The starting design is an antibody Fv that sits on its target, a DUF6318 domain-containing protein from Cellulomonas sp. Root137, mainly through its heavy chain.

Target sequence: MAGAVDVATYFVELYPYLFATGDVTQWEQLSAPDCVFCHDVIEDADALVAQGQRREGGTVSVGYAVGAEIGEASSYSVDLTMDEAPARVIDSDGTEVDAWSVAQSYRTGVVLLHDGAAWSIRAVEPVPVNP

Starting design: VH: EVQLVESGGGLVQPGGSLRLSCAASGFSFVIYRIHWVRQAPGKGLEWVAKINWGTQVKYYADSVKGRFTISADTSKNTAYLQMNSLRAEDTAVYYCSREVRNSTVLIMDYWGQGTLVTVSS VL: DIQMTQSPSSLSASVGDRVTITCRASQDIGTNFAWYQQKPGKAPKLLIYSATTLQSGVPSRFSGSRSGTDFTLTISSLQPEDFATYYCQQSYNRTSLTFGQGTKVEIK

Computed backbone of the complex, before any changes:
């Protein structure tokens, strides 16, 4: 249970790194093949890089996280709150092409699997808190 | 109930600008992608642009790159298509649609009723 | 760009007829493929995704199949509400979607 919370927290906090660098390696390693959200994020990060762009800012901070075992000992859920800091998109010339000046808060559900050797993320569902 | 309502269409001269709106209700805007698809009178469907609201990453068809900009406003649950340097071939009904992922396949399950843009002298 | 070529461009049929519409992709796209129905003055409606899977609420007289780069929409027994234009769509290239030019199904 503590392992599931730690992995879910690490995963969501890794999000801005993908967009800042284009390095999807650790995110992809944790992503189960059937995690639609996980692969959507990879696709979007790759698209920024293909356009010569990168994101600055957007730090994800987890405030509250609680985990539960669902079913037998192989599946877990984590319910967490997170804040995403303001961010901007910079092109290859250093020109700002997009920006968000307001932090965004989410309540996020994460489903994880532990196969006896490794953790994987099976689902992520962020829900905005202050729309 | 899921709804998408387009607005902002009208008559505009070549070289002009127009901004379309797509107001969404009945679903979590953050976890979906919004598309614009257009249909010239008597013609087929042409994909124009999409945005992943959650990541804010934007995609454009080659025919509109540099002229059109897609965006979204969280506070209004509304997506936009800013159209600049309009040409006669941009004349079409513009639909917005919601992308949902049921597996690895992209699908557009809900569509608005469309808004007509006419680019004419 | 991935080209989607539909045939025929139009057809006339009677209620009760079996109708077949084809779409060929210019390259292998796997099952990244959907069929849409559009009636005059209305927005498109999703019929089939993943080449063969019926969308919820779509009647079982509709079916989809794939053989390599050739995709087929079949209506087993045409009903009055099926007179419409049908579009295929590839989503293999998720950053540049393309539709076929459409097939109009008209009453004979």

Binder residues carry H: or L: for the heavy or light chain, target residues have no prefix, and numbering is sequential along each chain. All structures and binding outcomes here are computed, not measured.

In CDR-H1, H:R33 forms salt bridges with the acidic helical residues D40, E43 and D44, while H:V30 and H:I31 rest near P126 and P128 on a strand. In CDR-H2, H:N52, H:T55 and H:Y59 hydrogen-bond to D44, H:T55 and H:V57 lie against F19, and H:Q56 meets W100. H:R101 pairs with D40, and L:R94 touches E43. Each round mutates the best design so far, called the reference.

Consider first H:R33E, which is predicted to worsen binding greatly. The arginine pairs with D40, E43 and D44 and hydrogen-bonds to the backbone of D40. With glutamate, the complex cannot be placed reliably, probably because a negative charge now faces an acidic patch. The starting design remains the reference.

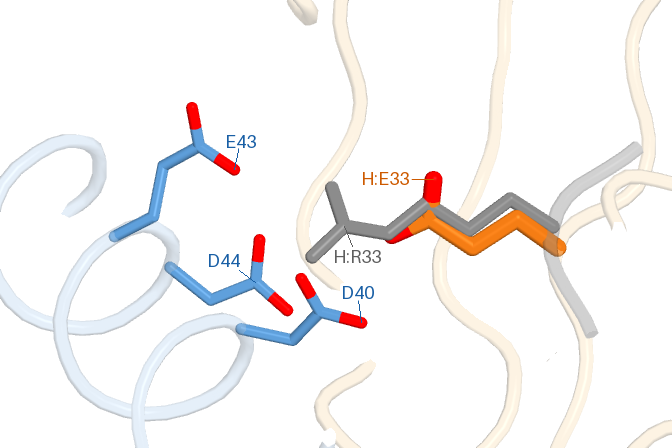
H:R33E is shown with D40, E43 and D44, with the old side chain in gray, the new one in orange and target residues in blue. Each close-up shows one of several predicted models, with close polar atoms joined by dashes; only those that persist from model to model count as bonds in the text.

In round 2, predicted affinity following H:I31L increases. Isoleucine in this CDR-H1 position contacts P126, whereas leucine reaches E125 as well. Branching one carbon farther from the backbone seems to suit the strand's surface. The mutation is carried forward.

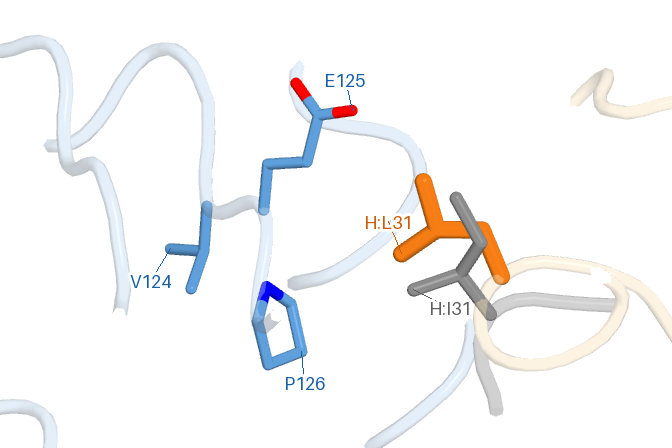
H:I31L is shown with V124, E125 and P126.

The binder with H:Q56R, H:L106K and L:T95A, in round 3, is expected to bind more avidly than the reference. H:R56 gives up glutamine's hydrogen bond to W100 but still lies against the ring and pairs with E84. In CDR-H3, H:K106 reaches D40, where leucine had no lasting contact. Neither residue at L:95 engages the target. Added charge pairing is a plausible cause, although no single mutation can be credited. All three enter the reference.

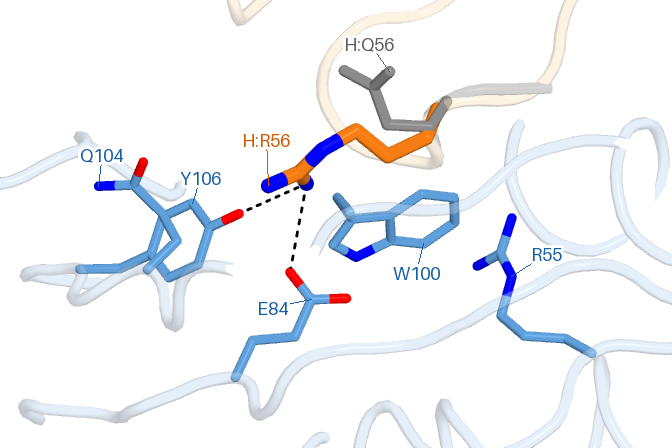
H:Q56R is shown with R55, E84 and W100.

In round 4, modelled affinity following H:L31M, H:R33F and H:R56Y turns out far lower. H:F33 only grazes D44, H:Y56 keeps W100 but loses E84, and H:M31 trades E125 for P128. The binder shifts, and H:K50 loses a salt bridge to E43. Removing the charge at H:33 is the likeliest cause, in keeping with round 1. The reference stands.

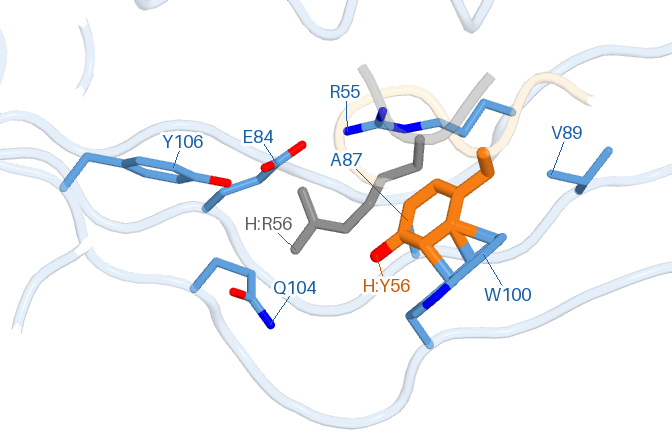
H:R56Y is shown with E84, W100 and Q104.

The H:L31M, H:W53Y and H:S103D variant of round 5 is predicted to lose affinity. Methionine preserves leucine's contacts, but H:Y53 lacks the tryptophan's hold on Q104 and Y106. In CDR-H3, H:S103 hydrogen-bonds to the backbone of P33, whereas aspartate instead brings negative charge close to D40. That repulsion may contribute, and the mutations are dropped.

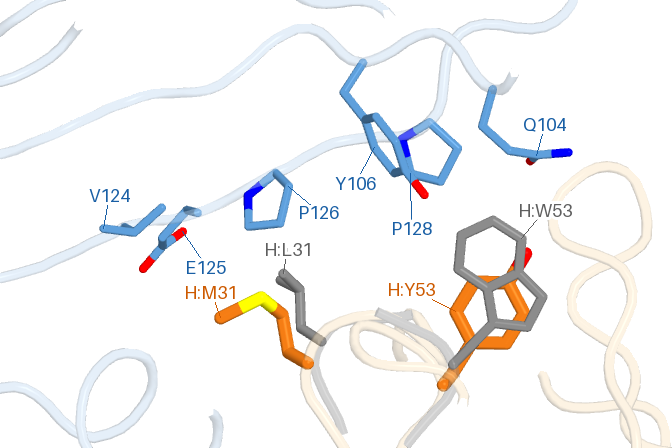
H:L31M and H:W53Y are shown with Q104, Y106, E125 and P126.

In round 6, H:F29Y, H:R56G and H:N102R are predicted to leave the binder far less able to bind. H:G56 loses the pairing with E84 and merely brushes D98 and W100, while H:Y29 and H:R102 find no stable partner. The binder moves, H:T55 loses its backbone hydrogen bond to R55, and H:E99 approaches the like-charged D40. Glycine may leave CDR-H2 without support against W100, though its effect is not isolated. The reference is unchanged.

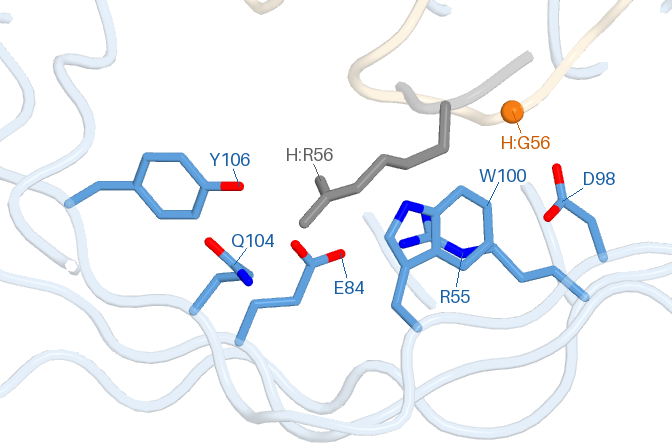
H:R56G is shown with E84, D98 and W100.

For round 7, consider H:S103A, H:K106Y and L:R94H, which together tend to worsen predicted binding. Alanine loses the hydrogen bond to P33. H:Y106 and L:H94 both hydrogen-bond to E43, but the salt bridges of their predecessors, to D40 and E43 respectively, are gone. Largely neutral groups may complement this acidic surface less well. None is kept.

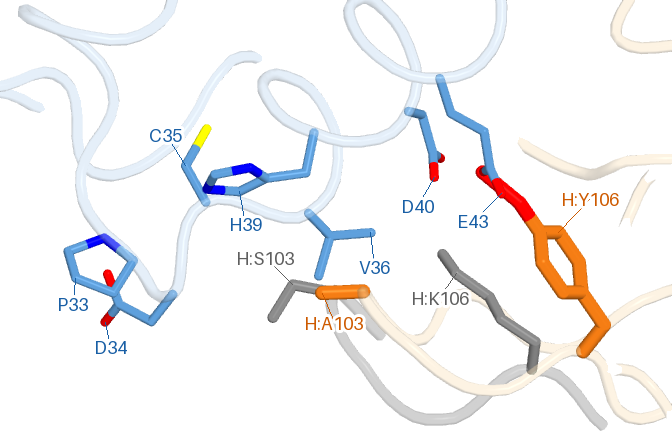
H:S103A and H:K106Y are shown with P33, V36, D40 and E43.

In round 8, computed affinity following H:S28N, H:W53P and L:T31N increases. In CDR-H1, H:N28 hydrogen-bonds to the backbone of P126, where serine had no regular partner. H:P53 gives up Q104 and Y106, and L:31 stays clear of the target. Elsewhere, H:V30 gains P126, H:K58 forms a backbone hydrogen bond to Q51, and the framework residue H:T74 bonds to Q104, although H:K50 loses its pairing with E43.

Proline may reshape CDR-H2 helpfully, but the contributions cannot be separated. The contacts of H:W53 appear dispensable, so their loss is a doubtful explanation for round 5. This variant becomes the reference.

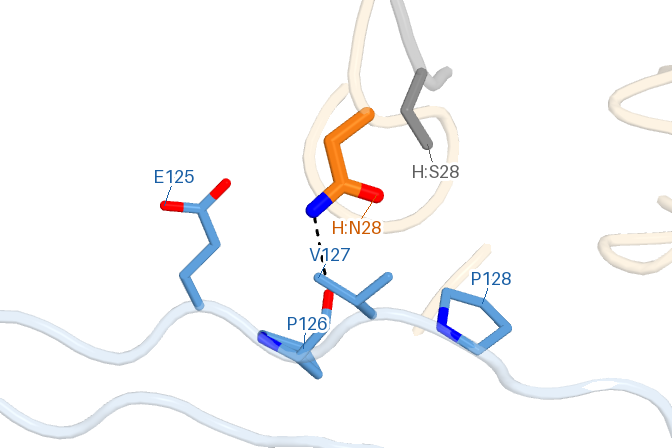
H:S28N is shown with E125, P126, V127 and P128.

The round 9 binder, with H:R33M, H:N52L and H:T55S, is expected to bind far less avidly than the reference. Methionine makes none of the arginine's contacts, and leucine cannot supply asparagine's hydrogen bond to D44. Threonine touches Y15, F19 and D44 and hydrogen-bonds to D44 and, through the backbone, R55; serine retains only F19. New pairings of H:R56 with D98 and L:R94 with D44 apparently cannot replace this network, and the variant is set aside.

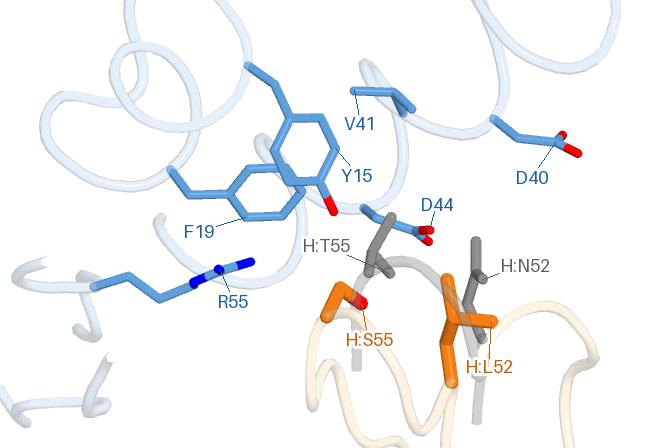
H:T55S and H:N52L are shown with Y15, F19, D44 and R55.

In round 10, predicted affinity following H:L31M, H:G54W and H:T55M turns out lower. Where glycine hardly meets Y15, tryptophan spreads over Y15, F37, M82, Y106 and P126 and hydrogen-bonds to Y106. H:M31 adds F37, and H:M55 adds D40 and V41. Yet both H:55 and H:N52 lose their hydrogen bonds to D44. Covering a carboxylate while removing its partners may cost more than the extra packing returns. The reference stays.

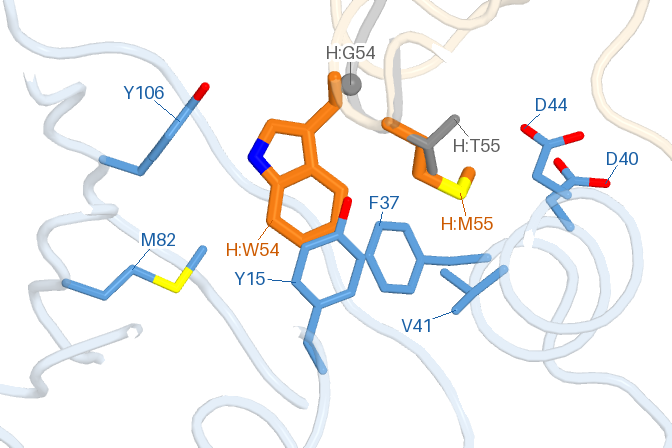
H:T55M and H:G54W are shown with Y15, F37, D44 and Y106.

The H:K50L, H:R56L and H:Y59F variant of round 11 is also modelled to lose affinity. Leucine at H:50 removes a charge that only skims E43, and leucine at H:56 maintains the contact with W100. H:F59 lies against A47 and Q51 but has no hydroxyl to offer D44. That missing hydrogen bond is a reasonable suspect, though not tested alone. These mutations are discarded.

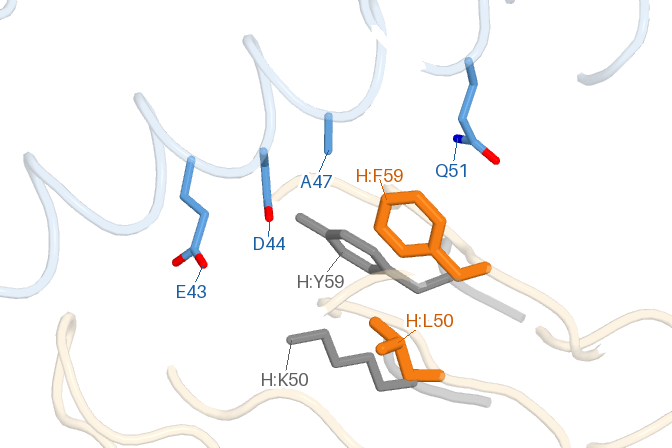
H:Y59F and H:K50L are shown with E43, D44, A47 and Q51.

In round 12, L:R94S is predicted to leave the binder about as able to bind as before. This CDR-L3 position exchanges packing and a salt bridge with E43 for a hydrogen bond. H:K106 now pairs with E43 and may compensate. The result suggests that losing L:R94 was not the main problem in round 7. With no clear gain, the reference keeps arginine.

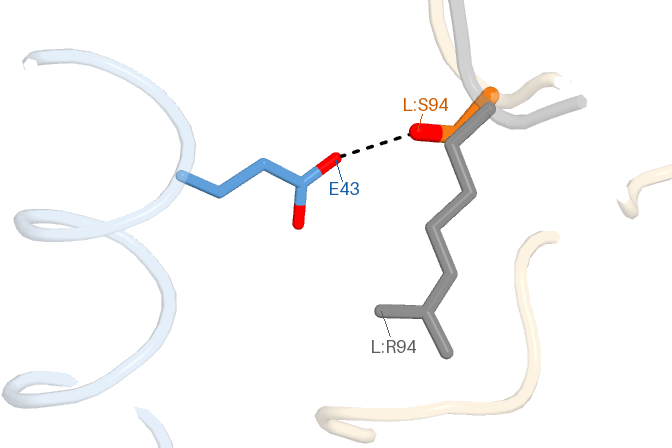
L:R94S is shown with E43.

For round 13, consider H:K50L, H:T55Y and H:V57I, which are predicted to worsen binding severely. In the reference, H:T55 and H:V57 fit against F19 and D44. The variant yields no trustworthy placement, so its contacts cannot explain the result. Tyrosine may be too large for the threonine's site. The reference is retained.

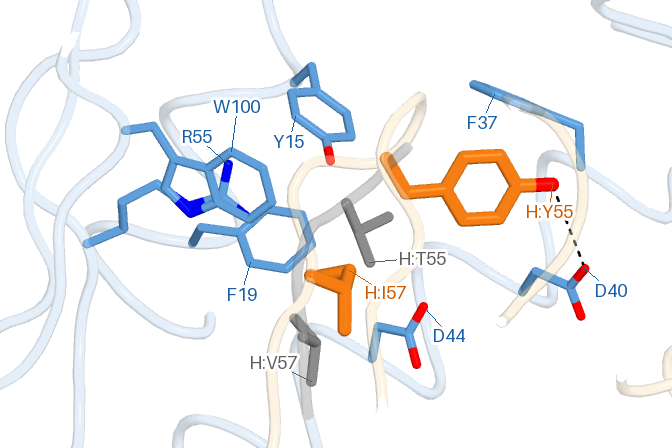
H:T55Y and H:V57I are shown with Y15, F19, D44 and R55.

In round 14, computed affinity following H:N102E, H:M108L and L:N93D is roughly maintained. Asparagine at H:102 only brushes V36, and none of the new residues engages the target. H:E99 nears D40, while H:K106 gains a pairing with E43. Added acids seem tolerable when they stay off the target's surface, but these mutations are not adopted.

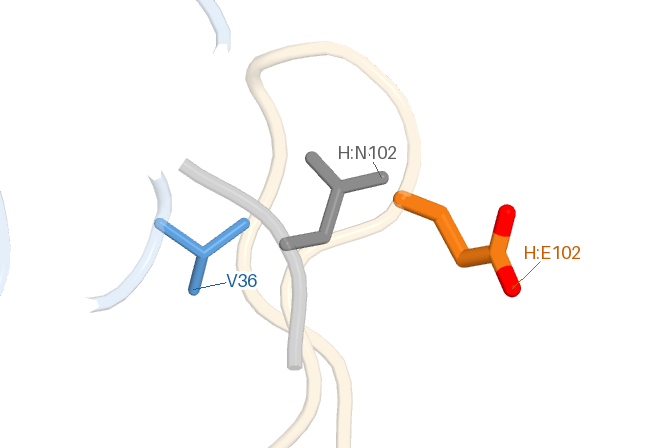
H:N102E is shown with V36.

The binder with H:R56V, in round 15, is expected to bind about as avidly as the reference. By now H:R56 lies against W100 without pairing with E84, and valine makes the same contact, although H:T74 loses its bond to Q104. In this setting, packing seems to matter more than charge, which also makes H:R56L an unlikely cause of the decline in round 11. Arginine stays.

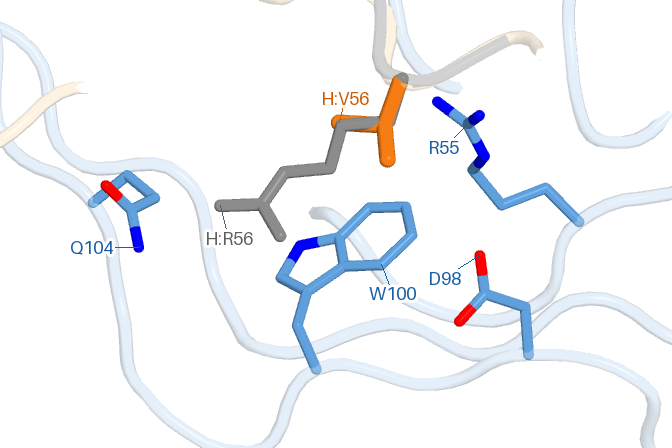
H:R56V is shown with R55, D98, W100 and Q104.

In round 16, predicted affinity following H:T55Y, H:V57S and L:R94K turns out far lower. H:Y55 reaches F37, D40 and V41 and keeps Y15 and the backbone bond to R55, but leaves F19 and D44. H:S57 also loses F19, and L:K94 touches E43 without a salt bridge. Since L:94 tolerates serine, the disruption around F19 and D44 is the more probable cause. The variant is not carried forward.

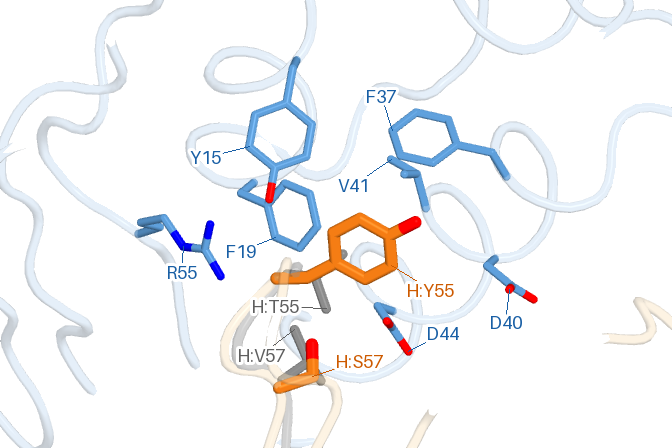
H:T55Y and H:V57S are shown with Y15, F19, F37 and D44.

The best design overall is the one from round 8, carrying H:S28N, H:I31L, H:W53P, H:Q56R, H:L106K, L:T31N and L:T95A. Its interface is modelled with confidence, and it is predicted to bind far better than the starting design.

Final design: VH: EVQLVESGGGLVQPGGSLRLSCAASGFNFVLYRIHWVRQAPGKGLEWVAKINPGTRVKYYADSVKGRFTISADTSKNTAYLQMNSLRAEDTAVYYCSREVRNSTVKIMDYWGQGTLVTVSS VL: DIQMTQSPSSLSASVGDRVTITCRASQDIGNNFAWYQQKPGKAPKLLIYSATTLQSGVPSRFSGSRSGTDFTLTISSLQPEDFATYYCQQSYNRASLTFGQGTKVEIK

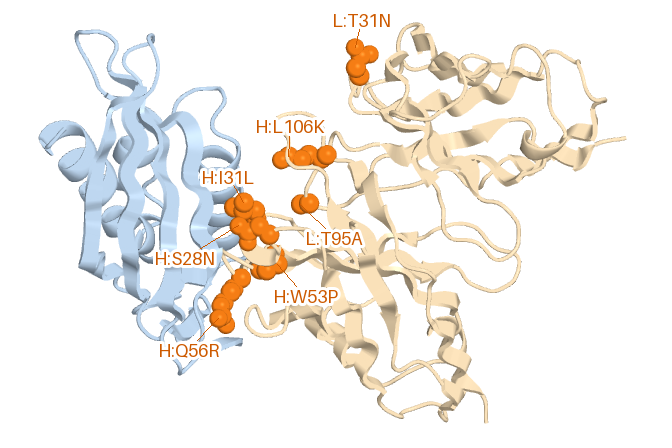
The final complex is shown with the target in pale blue, the binder in pale orange and side chains that differ from the start as orange spheres.

The predictions favor a binder that meets D40, E43 and D44 with positive charge and hydrogen-bond donors. Arginine at H:33 appears central, with support from lysine at H:106. D44 is best served by H:N52, H:T55 and H:Y59, with the compact threonine and H:V57 also fitting against F19. Every variant replacing H:T55 fares worse, though always alongside other mutations.

Along the strand at E125 and P126, the predictions prefer leucine to isoleucine at H:31, the only gain traced to a single mutation, and the best design adds an asparagine at H:28 that bonds to the target backbone. H:56 seems to need a side chain that rests on W100, charged or not, while L:94 accepts a small polar residue. The changes to avoid are removing the positive charge at H:33, placing acids against D40, and trading hydrogen bonds to D44 for hydrophobic bulk.